Biochemist: This site asks a binder to cover hydrophobic helix surfaces while accommodating the acidic side chains beside them. The target is Zinc finger SWIM domain-containing protein 7 from Amphipoda, possibly just one domain, and the design is a 73-residue minibinder.

The target sequence is: MQWMQAGTELIREAGSQYLSSGELSHDVLCCLNAVFGKSLMPALQLIDEKKVTRVTSPSGRWVFRVSGSSGVPYICLPGSAYCQCPAYKYTVVLKREAIMCKHVLAARLASEMNEVEVKEVSDLDLVDIIAGMD

The starting binder is: MRELVEEYMRRIERLYDKYGMDFAELIRLALSTLRSAARRIAERFGEDAANEFRMIFGEGFAELLMRVAERRQ

The two are predicted to dock like this:
């Protein structure tokens, strides 16, 4: 998916500028908004509220855990657009109206901005988290 | 203002094609162009005009990215 690659590179450039300057410029925000649409503002809010956690284990494996407004955590996989949330299945997969849901966008953008929370769990706990995803 | 943004998109696409850029290079060129142009517009016409330009530029750039991404298939 070349459009997904283009979106991923925009996120990387946004993160690079954030790390350099300490903020997302209005220029970058307008470009992100045009590419990601309705997902952007909720994703930024999740980042601001520190709702994005990298859950890692001693094996070096990890997932993102993103807590929505209801407090329900959704698991997002690194390296893909997969998310446990209903919007991934409906909007991204079935309707193809968005590149990624707000949770994946938040996770990827927070990761590039170095704004993720980190939690270590046991290897068994991580396996249980992944096994519960379907 | 749309006409101005369309001219910028034509210039950016022309450079993209001429130099065989990848997505990262295209994005950096577009953001650098936007920063310069928006600053000049803000200096001459105020920040409200610059913000309008940024929004229209973002939309034009998203369309350019989509067009370029489809061409690379």
């Amino acid at each position: 998916m070349q459009w997904m690659q283009a979106g991923t590179e925009l996120i990387r450039e946004a993160g690079s500028q954030y790390l350099s300057s300490g903020e997302l410029s209005h220029d970058v925000l307008c470009c992100l908004n045009a590419v990601f649409g309705k997902s952007l503002m909720p994703a930024l809010q999740l980042i601001d509220e520190k709702k994005v956690t990298r859950v890692t284990s001693p094996s070096g494996r990890w997932v993102f855990r993103v807590s929505g407004s209801s407090g329900v955590p959704y698991i997002c996989l690194p390296g893909s657009a997969y998310c446990q949330c209903p919007a991934y299945k409906y909007t991204v997969v079935l309707k193809r109206e968005a590149i990624m849901c707000k949770h994946v966008l938040a996770a990827r953008l927070a990761s590039e901005m170095n704004e993720v929370e980190v939690k270590e769990v046991s290897d068994l706990d991580l396996v249980d988290i992944i096994a519960g995803m379907d | 203002m749309r006409e101005l943004v369309e001219e910028y998109m034509r210039r950016i696409e022309r450079l993209y094609d001429k130099y065989g850029m990848d997505f990262a290079e295209l994005i950096r060129l577009a953001l650098s162009t936007l920063r310069s142009a928006a600053r000049r517009i803000a200096e001459r016409f105020g920040e409200d005009a610059a913000n309008e330009f940024r929004m229209i530029f973002g939309e034009g750039f998203a369309e350019l990215l989509m067009r370029v991404a489809e061409r690379r298939q």

Structural biologist: All structures and binding effects here are computed, not measured. The binder meets the target with its second and third helices. Each round edits the best binder so far, which we call the baseline.

Biochemist: Is binding worse or better with F45Q and E59Q?

Structural biologist: Better, by prediction, so both enter the baseline. Binder position 45, in helix 2, has no stable target contact either way. In helix 3, Gln59 grazes target Ala34 just as Glu59 does. Removing a negative charge near an acidic target might help, but the contacts don't explain the gain.

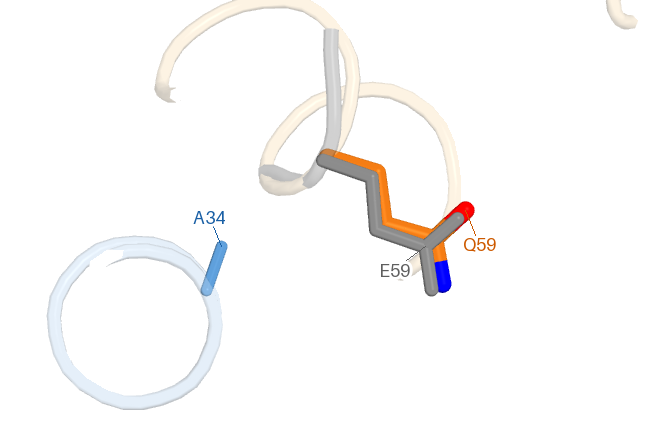
E59Q near target Ala34, with the old side chain gray, the new one orange and the target blue. In every panel, a dashed line is a polar contact in that particular model; only those that persist from model to model count as bonds in the text.

Biochemist: How would binding shift with I27T and A62L?

Structural biologist: It would likely weaken greatly, so the baseline stays. Binder Ile27, in helix 2, lies against target Glu9, Leu10 and Glu13, while Ala62, in helix 3, meets target Ala34 and Val35. The variant has no reliable placement. Threonine may give up hydrophobic coverage, or leucine may crowd a close fit.

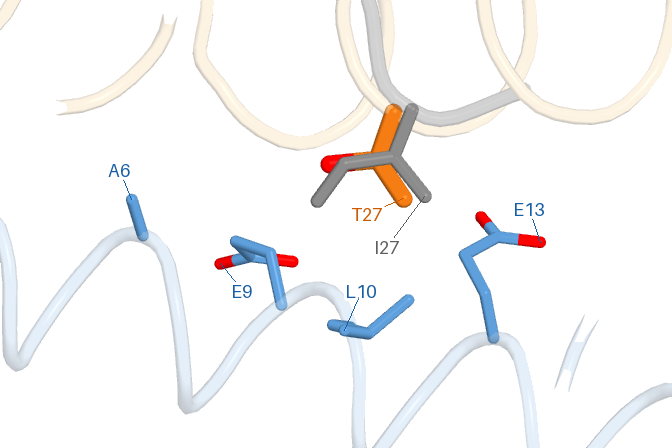
I27T beside target Ala6, Glu9, Leu10 and Glu13.

Biochemist: Tighter or looser after A62Q and L65I?

Structural biologist: Much looser in the prediction, and both are dropped. In the baseline, binder Ala62 sits on target Ala34 and Val35, and binder Leu65 on target Trp3. The new contacts are uncertain. Glutamine could be too large and polar for that patch, and isoleucine's branch near the backbone could suit helix 3 less well.

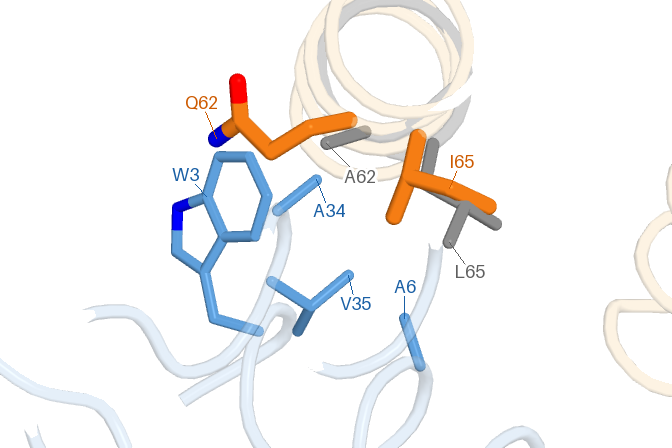
A62Q and L65I with target Trp3, Ala6, Ala34 and Val35.

Biochemist: If R54H and R72N were the only differences, would binding remain the same?

Structural biologist: No, predicted binding falls sharply, so neither stays. Binder Arg54, in helix 3, rests against target His26, Asp27 and Cys30 and forms a salt bridge with that aspartate. Binder Arg72 touches target Gln2. The variant cannot be placed confidently, but a shorter, mostly neutral histidine would probably give up the bridge.

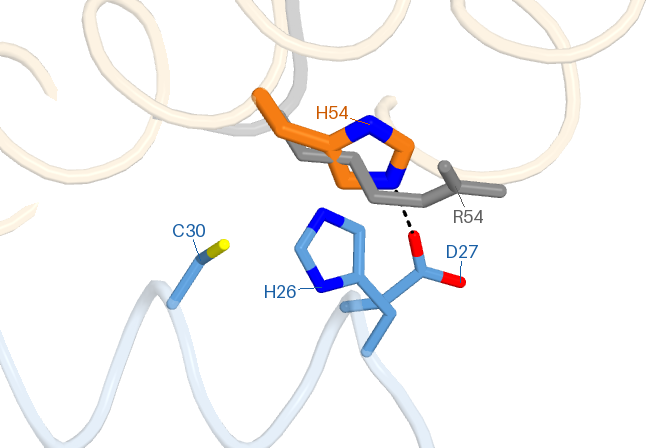
R54H beside target His26, Asp27 and Cys30.

Biochemist: Before I order F23N with G58D, does the pair hurt binding?

Structural biologist: Yes, modelled binding suffers badly, and the baseline holds. Binder Phe23, in helix 2, covers target Gln2, Gln5, Ala6 and Glu9, while Gly58, in helix 3, skims target Cys30, Cys31 and Ala34. No dependable arrangement emerges afterward. Asparagine offers less surface, and aspartate may bury an unpartnered charge.

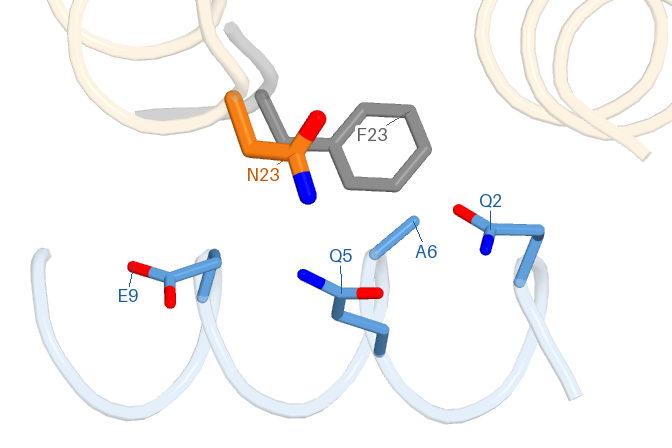
F23N, laid onto the earlier design's pose, with target Gln2, Gln5, Ala6 and Glu9.

Biochemist: Do R35K and A69G make a better or a worse binder?

Structural biologist: A worse one, as computed, so both are left out. Binder Arg35 brushes target Asp27, and binder Ala69 contacts target Gln2 and Trp3. Where their replacements sit is unclear. Glycine removes a packing methyl group and may loosen helix 3, though the lysine could also contribute.

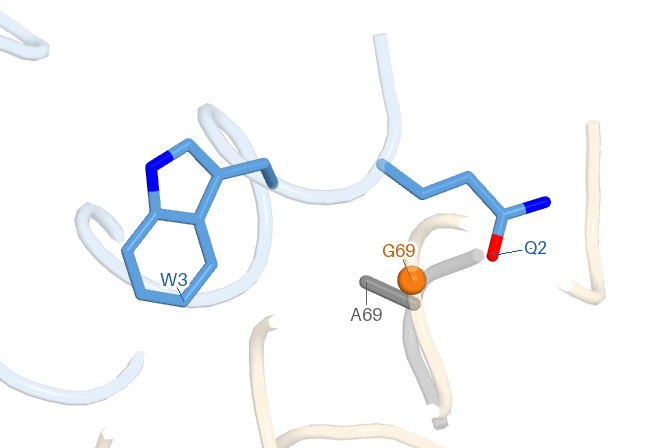
A69G next to target Gln2 and Trp3.

Biochemist: Is binding worse or better with F23L and G58A?

Structural biologist: Predicted binding is better, and this becomes the baseline. Binder Leu23 keeps target Gln5, Ala6 and Glu9 but lets go of Gln2. Binder Ala58 puts a methyl group against target Cys30 and Cys31, which glycine hardly reaches. Elsewhere, binder Met66 gains target Val35, while packing is lost from binder Arg54 to target Asp27 and from binder Leu65 and Ala69 to target Trp3. Filling a small gap may help, but neither edit is tested alone.

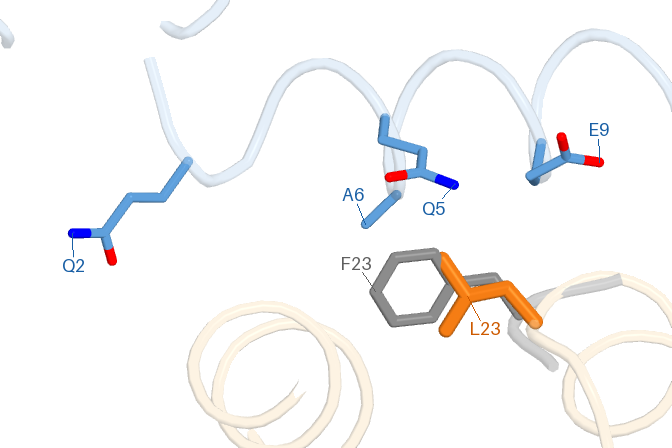
F23L with target Gln2, Gln5, Ala6 and Glu9.

Biochemist: How would binding shift with I27L and F61A?

Structural biologist: It is expected to weaken greatly, so neither is kept. Binder Ile27 fits against target Glu9, Leu10 and Glu13, and binder Phe61 only grazes target Cys31. The variant's position is unresolved. Leucine keeps the hydrophobicity but changes the shape, and removing the ring could leave a cavity beside helix 3.

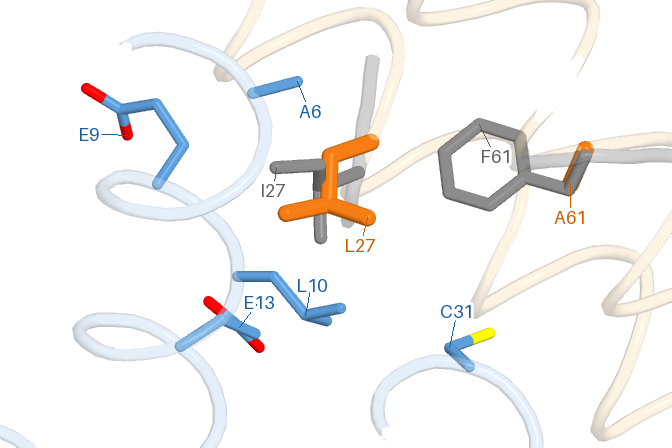
I27L and F61A with target Ala6, Glu9, Leu10, Glu13 and Cys31.

Biochemist: Tighter or looser after E25Q and L34S?

Structural biologist: Looser, by prediction, and the baseline stands. Both lie in binder helix 2, where position 25 makes no lasting target contact. Leu34 leans on target Asp27, whereas Ser34 hydrogen-bonds to it. That bond may not repay the lost packing, since water already serves both partners well.

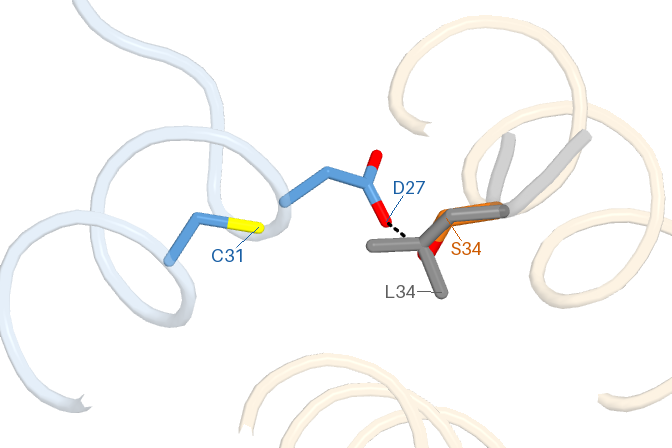
L34S beside target Asp27 and Cys31.

Biochemist: With only L34S and E43R, would binding remain the same?

Structural biologist: No, computed binding drops steeply, and the pair is discarded. Binder Ser34 again swaps packing for a hydrogen bond to target Asp27, and binder Arg54 regains packing there. Binder position 43 has no steady target partner with either charge.

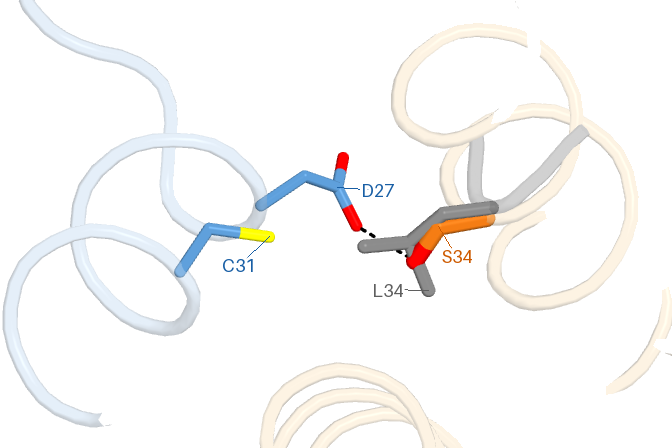
L34S with target Asp27 and Cys31.

Biochemist: Before I order D22N with L34S, does that hurt binding?

Structural biologist: Yes, severely in the prediction, so the baseline is unchanged. Binder loop position 22 has no stable target contact, and binder Ser34 and Arg54 meet target Asp27 as in the previous round. All three serine variants lose, which points to a need for leucine's bulk, although the contacts don't explain why the losses differ.

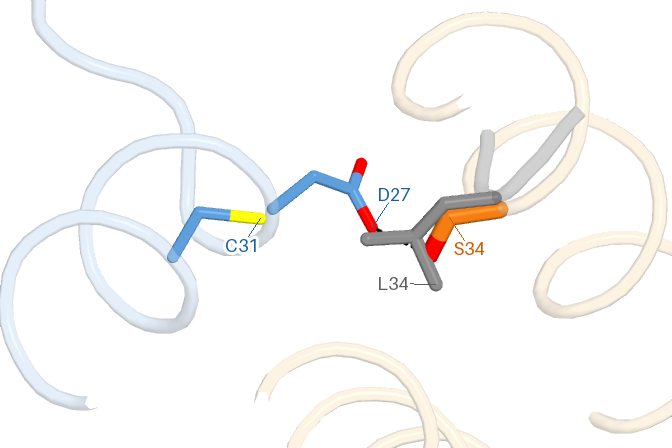
L34S near target Asp27 and Cys31.

Biochemist: Do A58W and A62V make a better or a worse binder?

Structural biologist: A far worse one, as modelled, so both alanines stay. Binder Ala58 nestles against target Cys30 and Cys31, and binder Ala62 against target Ala34 and Val35. The variant has no trustworthy fit. Extra bulk on successive helical turns plausibly holds the proteins apart.

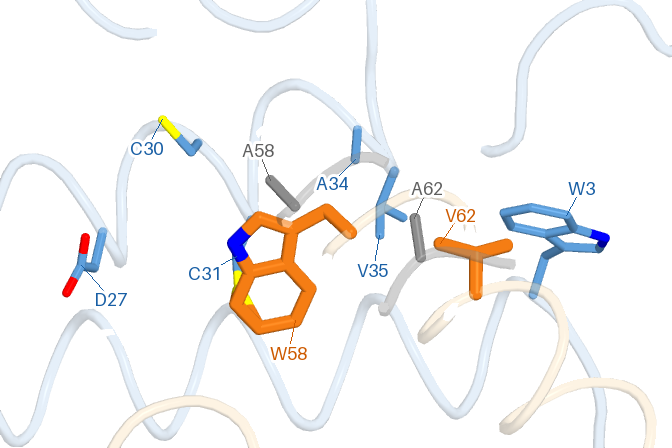
A58W and A62V with target Trp3, Asp27, Cys30, Cys31, Ala34 and Val35.

Biochemist: Is binding worse or better with M9I and L15E?

Structural biologist: Far better, by prediction, and both join the baseline. They lie in binder helix 1, without steady target contacts before or after. Binder Arg54 recovers its packing on target Asp27, but that also happens in two losing rounds, so the contacts don't account for the gain. An effect on the binder's own fold is possible.

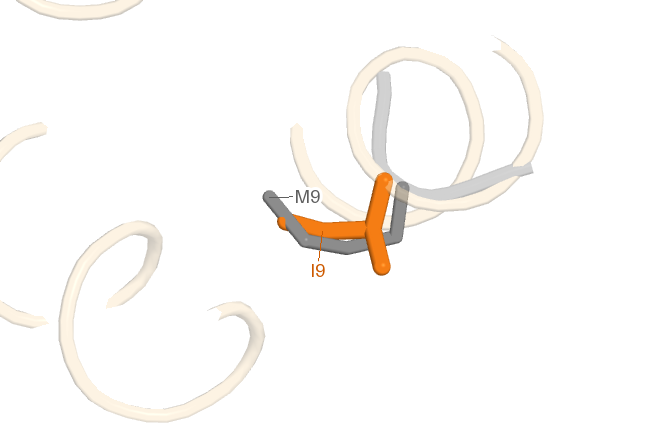
M9I, with no target residue close enough to draw.

Biochemist: How would binding shift with R54M and L65F?

Structural biologist: It is predicted to weaken greatly, so neither carries forward. Binder Met54 still touches target His26 and Asp27 but loses Cys30 and the salt bridge. Binder Phe65 meets target Ala6, as leucine does. Binder Arg35 now bridges to target Asp27, binder Met66 reaches target Ile99, and binder Ala69 leaves target Gln2. The substitute bridge apparently cannot make up for the changes.

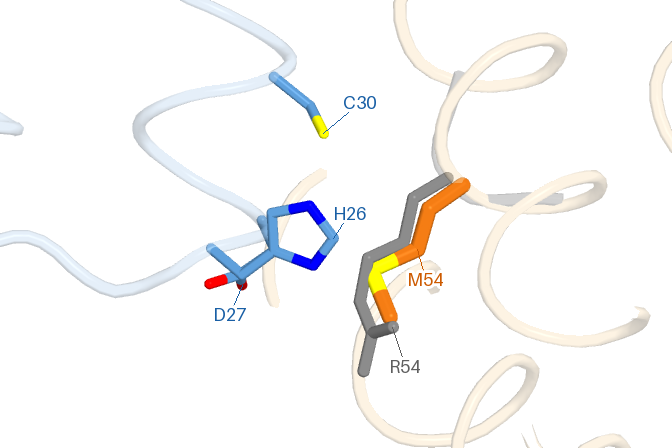
R54M beside target His26, Asp27 and Cys30.

Biochemist: Tighter or looser after M66R and Q73R?

Structural biologist: Neither, really, in the prediction, so the baseline stays. Binder Arg66 keeps methionine's contact with target Trp3, and terminal Arg73 keeps glutamine's with target Gln2. Arginine's long chain may provide similar packing. Binder Leu65 gains target Trp3, while binder Arg28 loses a salt bridge to target Glu13.

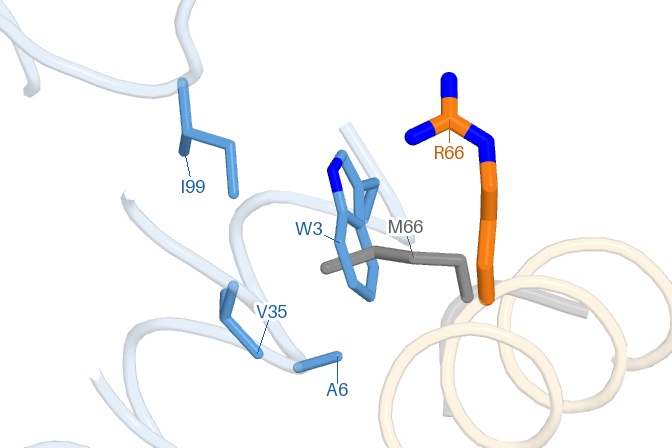
M66R with target Trp3, Ala6, Val35 and Ile99.

Biochemist: If L23F and A58G were the only differences, would binding remain the same?

Structural biologist: Yes, about the same as computed, and the baseline keeps Leu23 and Ala58. Binder Phe23 covers target Gln5, Ala6 and Glu9 like leucine, while Gly58 only skims target Cys30, Cys31 and Ala34. Binder Phe61 gains target Cys31 and binder Leu65 gains target Trp3, perhaps compensating. This undoes an earlier winning pair at no clear cost, so its value seems to depend on the surrounding sequence.

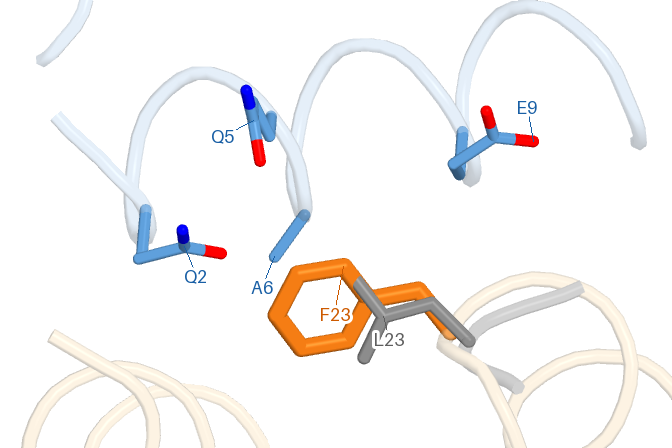
L23F with target Gln2, Gln5, Ala6 and Glu9.

Biochemist: Before I order R54K with A58L, does that hurt binding?

Structural biologist: Yes, predicted binding suffers heavily, and both are dropped. In the baseline, binder Arg54 bridges to target Asp27, and binder Ala58 fits against target Cys30 and Cys31. The variant's contacts cannot be assigned reliably. Lysine keeps the charge but lacks arginine's reach and flat hydrogen-bonding group, and leucine may overfill alanine's space.

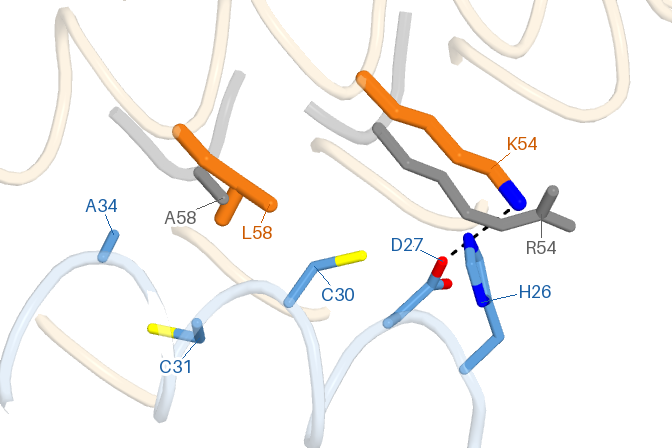
R54K and A58L with target His26, Asp27, Cys30, Cys31 and Ala34.

Biochemist: Do F61M and L65M make a better or a worse binder?

Structural biologist: Neither; modelled binding stays comparable, and the baseline holds. Binder Met61 settles onto target Cys31, which phenylalanine only brushes, and binder Met65 adds target Leu10 to leucine's contact with Ala6. The cost of ordering flexible methionines may offset the extra packing.

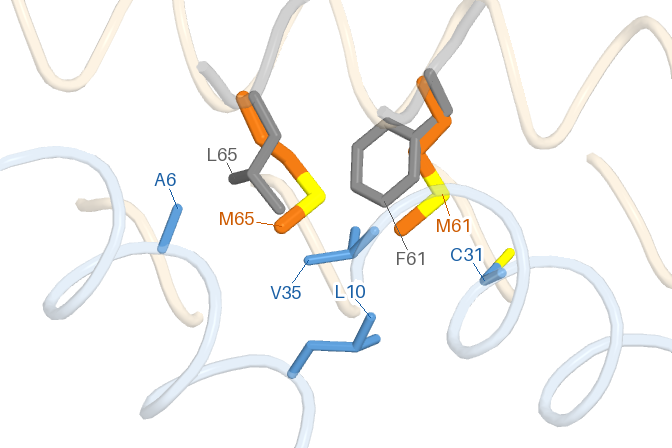
L65M and F61M with target Ala6, Leu10, Cys31 and Val35.

Biochemist: Is binding worse or better with A24R and A69V?

Structural biologist: Neither; the prediction is essentially unchanged, so they are not adopted. Binder Arg24, like alanine, only grazes target Glu9 despite their opposite charges. Binder Val69 keeps alanine's contact with target Gln2. The larger side chains seem to find nothing new to hold.

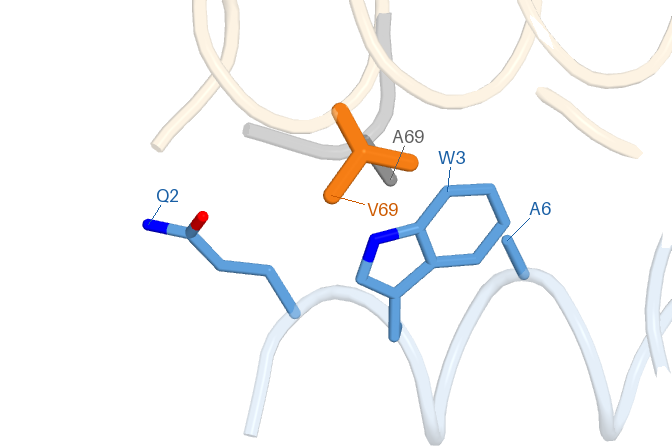
A69V beside target Gln2, Trp3 and Ala6.

Biochemist: Which design is best overall?

Structural biologist: The one carrying M9I, L15E, F23L, F45Q, G58A and E59Q. It is predicted to bind far better than the start, with a confidently modelled interface.

Its sequence is: MRELVEEYIRRIEREYDKYGMDLAELIRLALSTLRSAARRIAERQGEDAANEFRMIFAQGFAELLMRVAERRQ

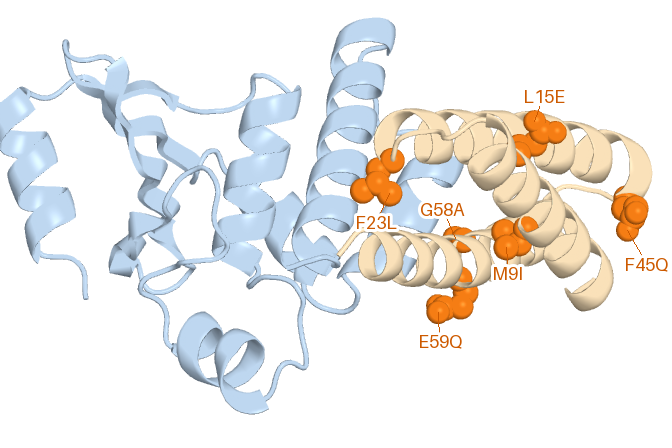
The final complex, with the target pale blue, the binder pale orange and side chains that differ from the start as orange spheres.

Biochemist: What does this target want from a binder?

Structural biologist: Because the edits come in pairs, single-position preferences are inferences. On binder helix 2, the predictions favor a hydrophobic face: leucine or phenylalanine at 23 over target Gln5, Ala6 and Glu9, Ile27 by target Leu10, and Leu34 against target Asp27. On helix 3, they favor Arg54 paired with target Asp27, alanine or glycine at 58 by target Cys30 and Cys31, and Ala62 against target Ala34. Binder Arg28, Leu31 and Asn51 add a salt bridge, packing and a hydrogen bond, respectively, but go untested.

Binder positions 61, 65, 66 and 69 tolerate some substitutions that keep packing, and positions outside the interface deserve attention, since the largest gain comes from helix 1. The predictions disfavor variants with bulk at 58 or 62, small polar residues on the hydrophobic face, stripped-down side chains at 61 or 69, or a replacement for Arg54, even one that keeps its charge.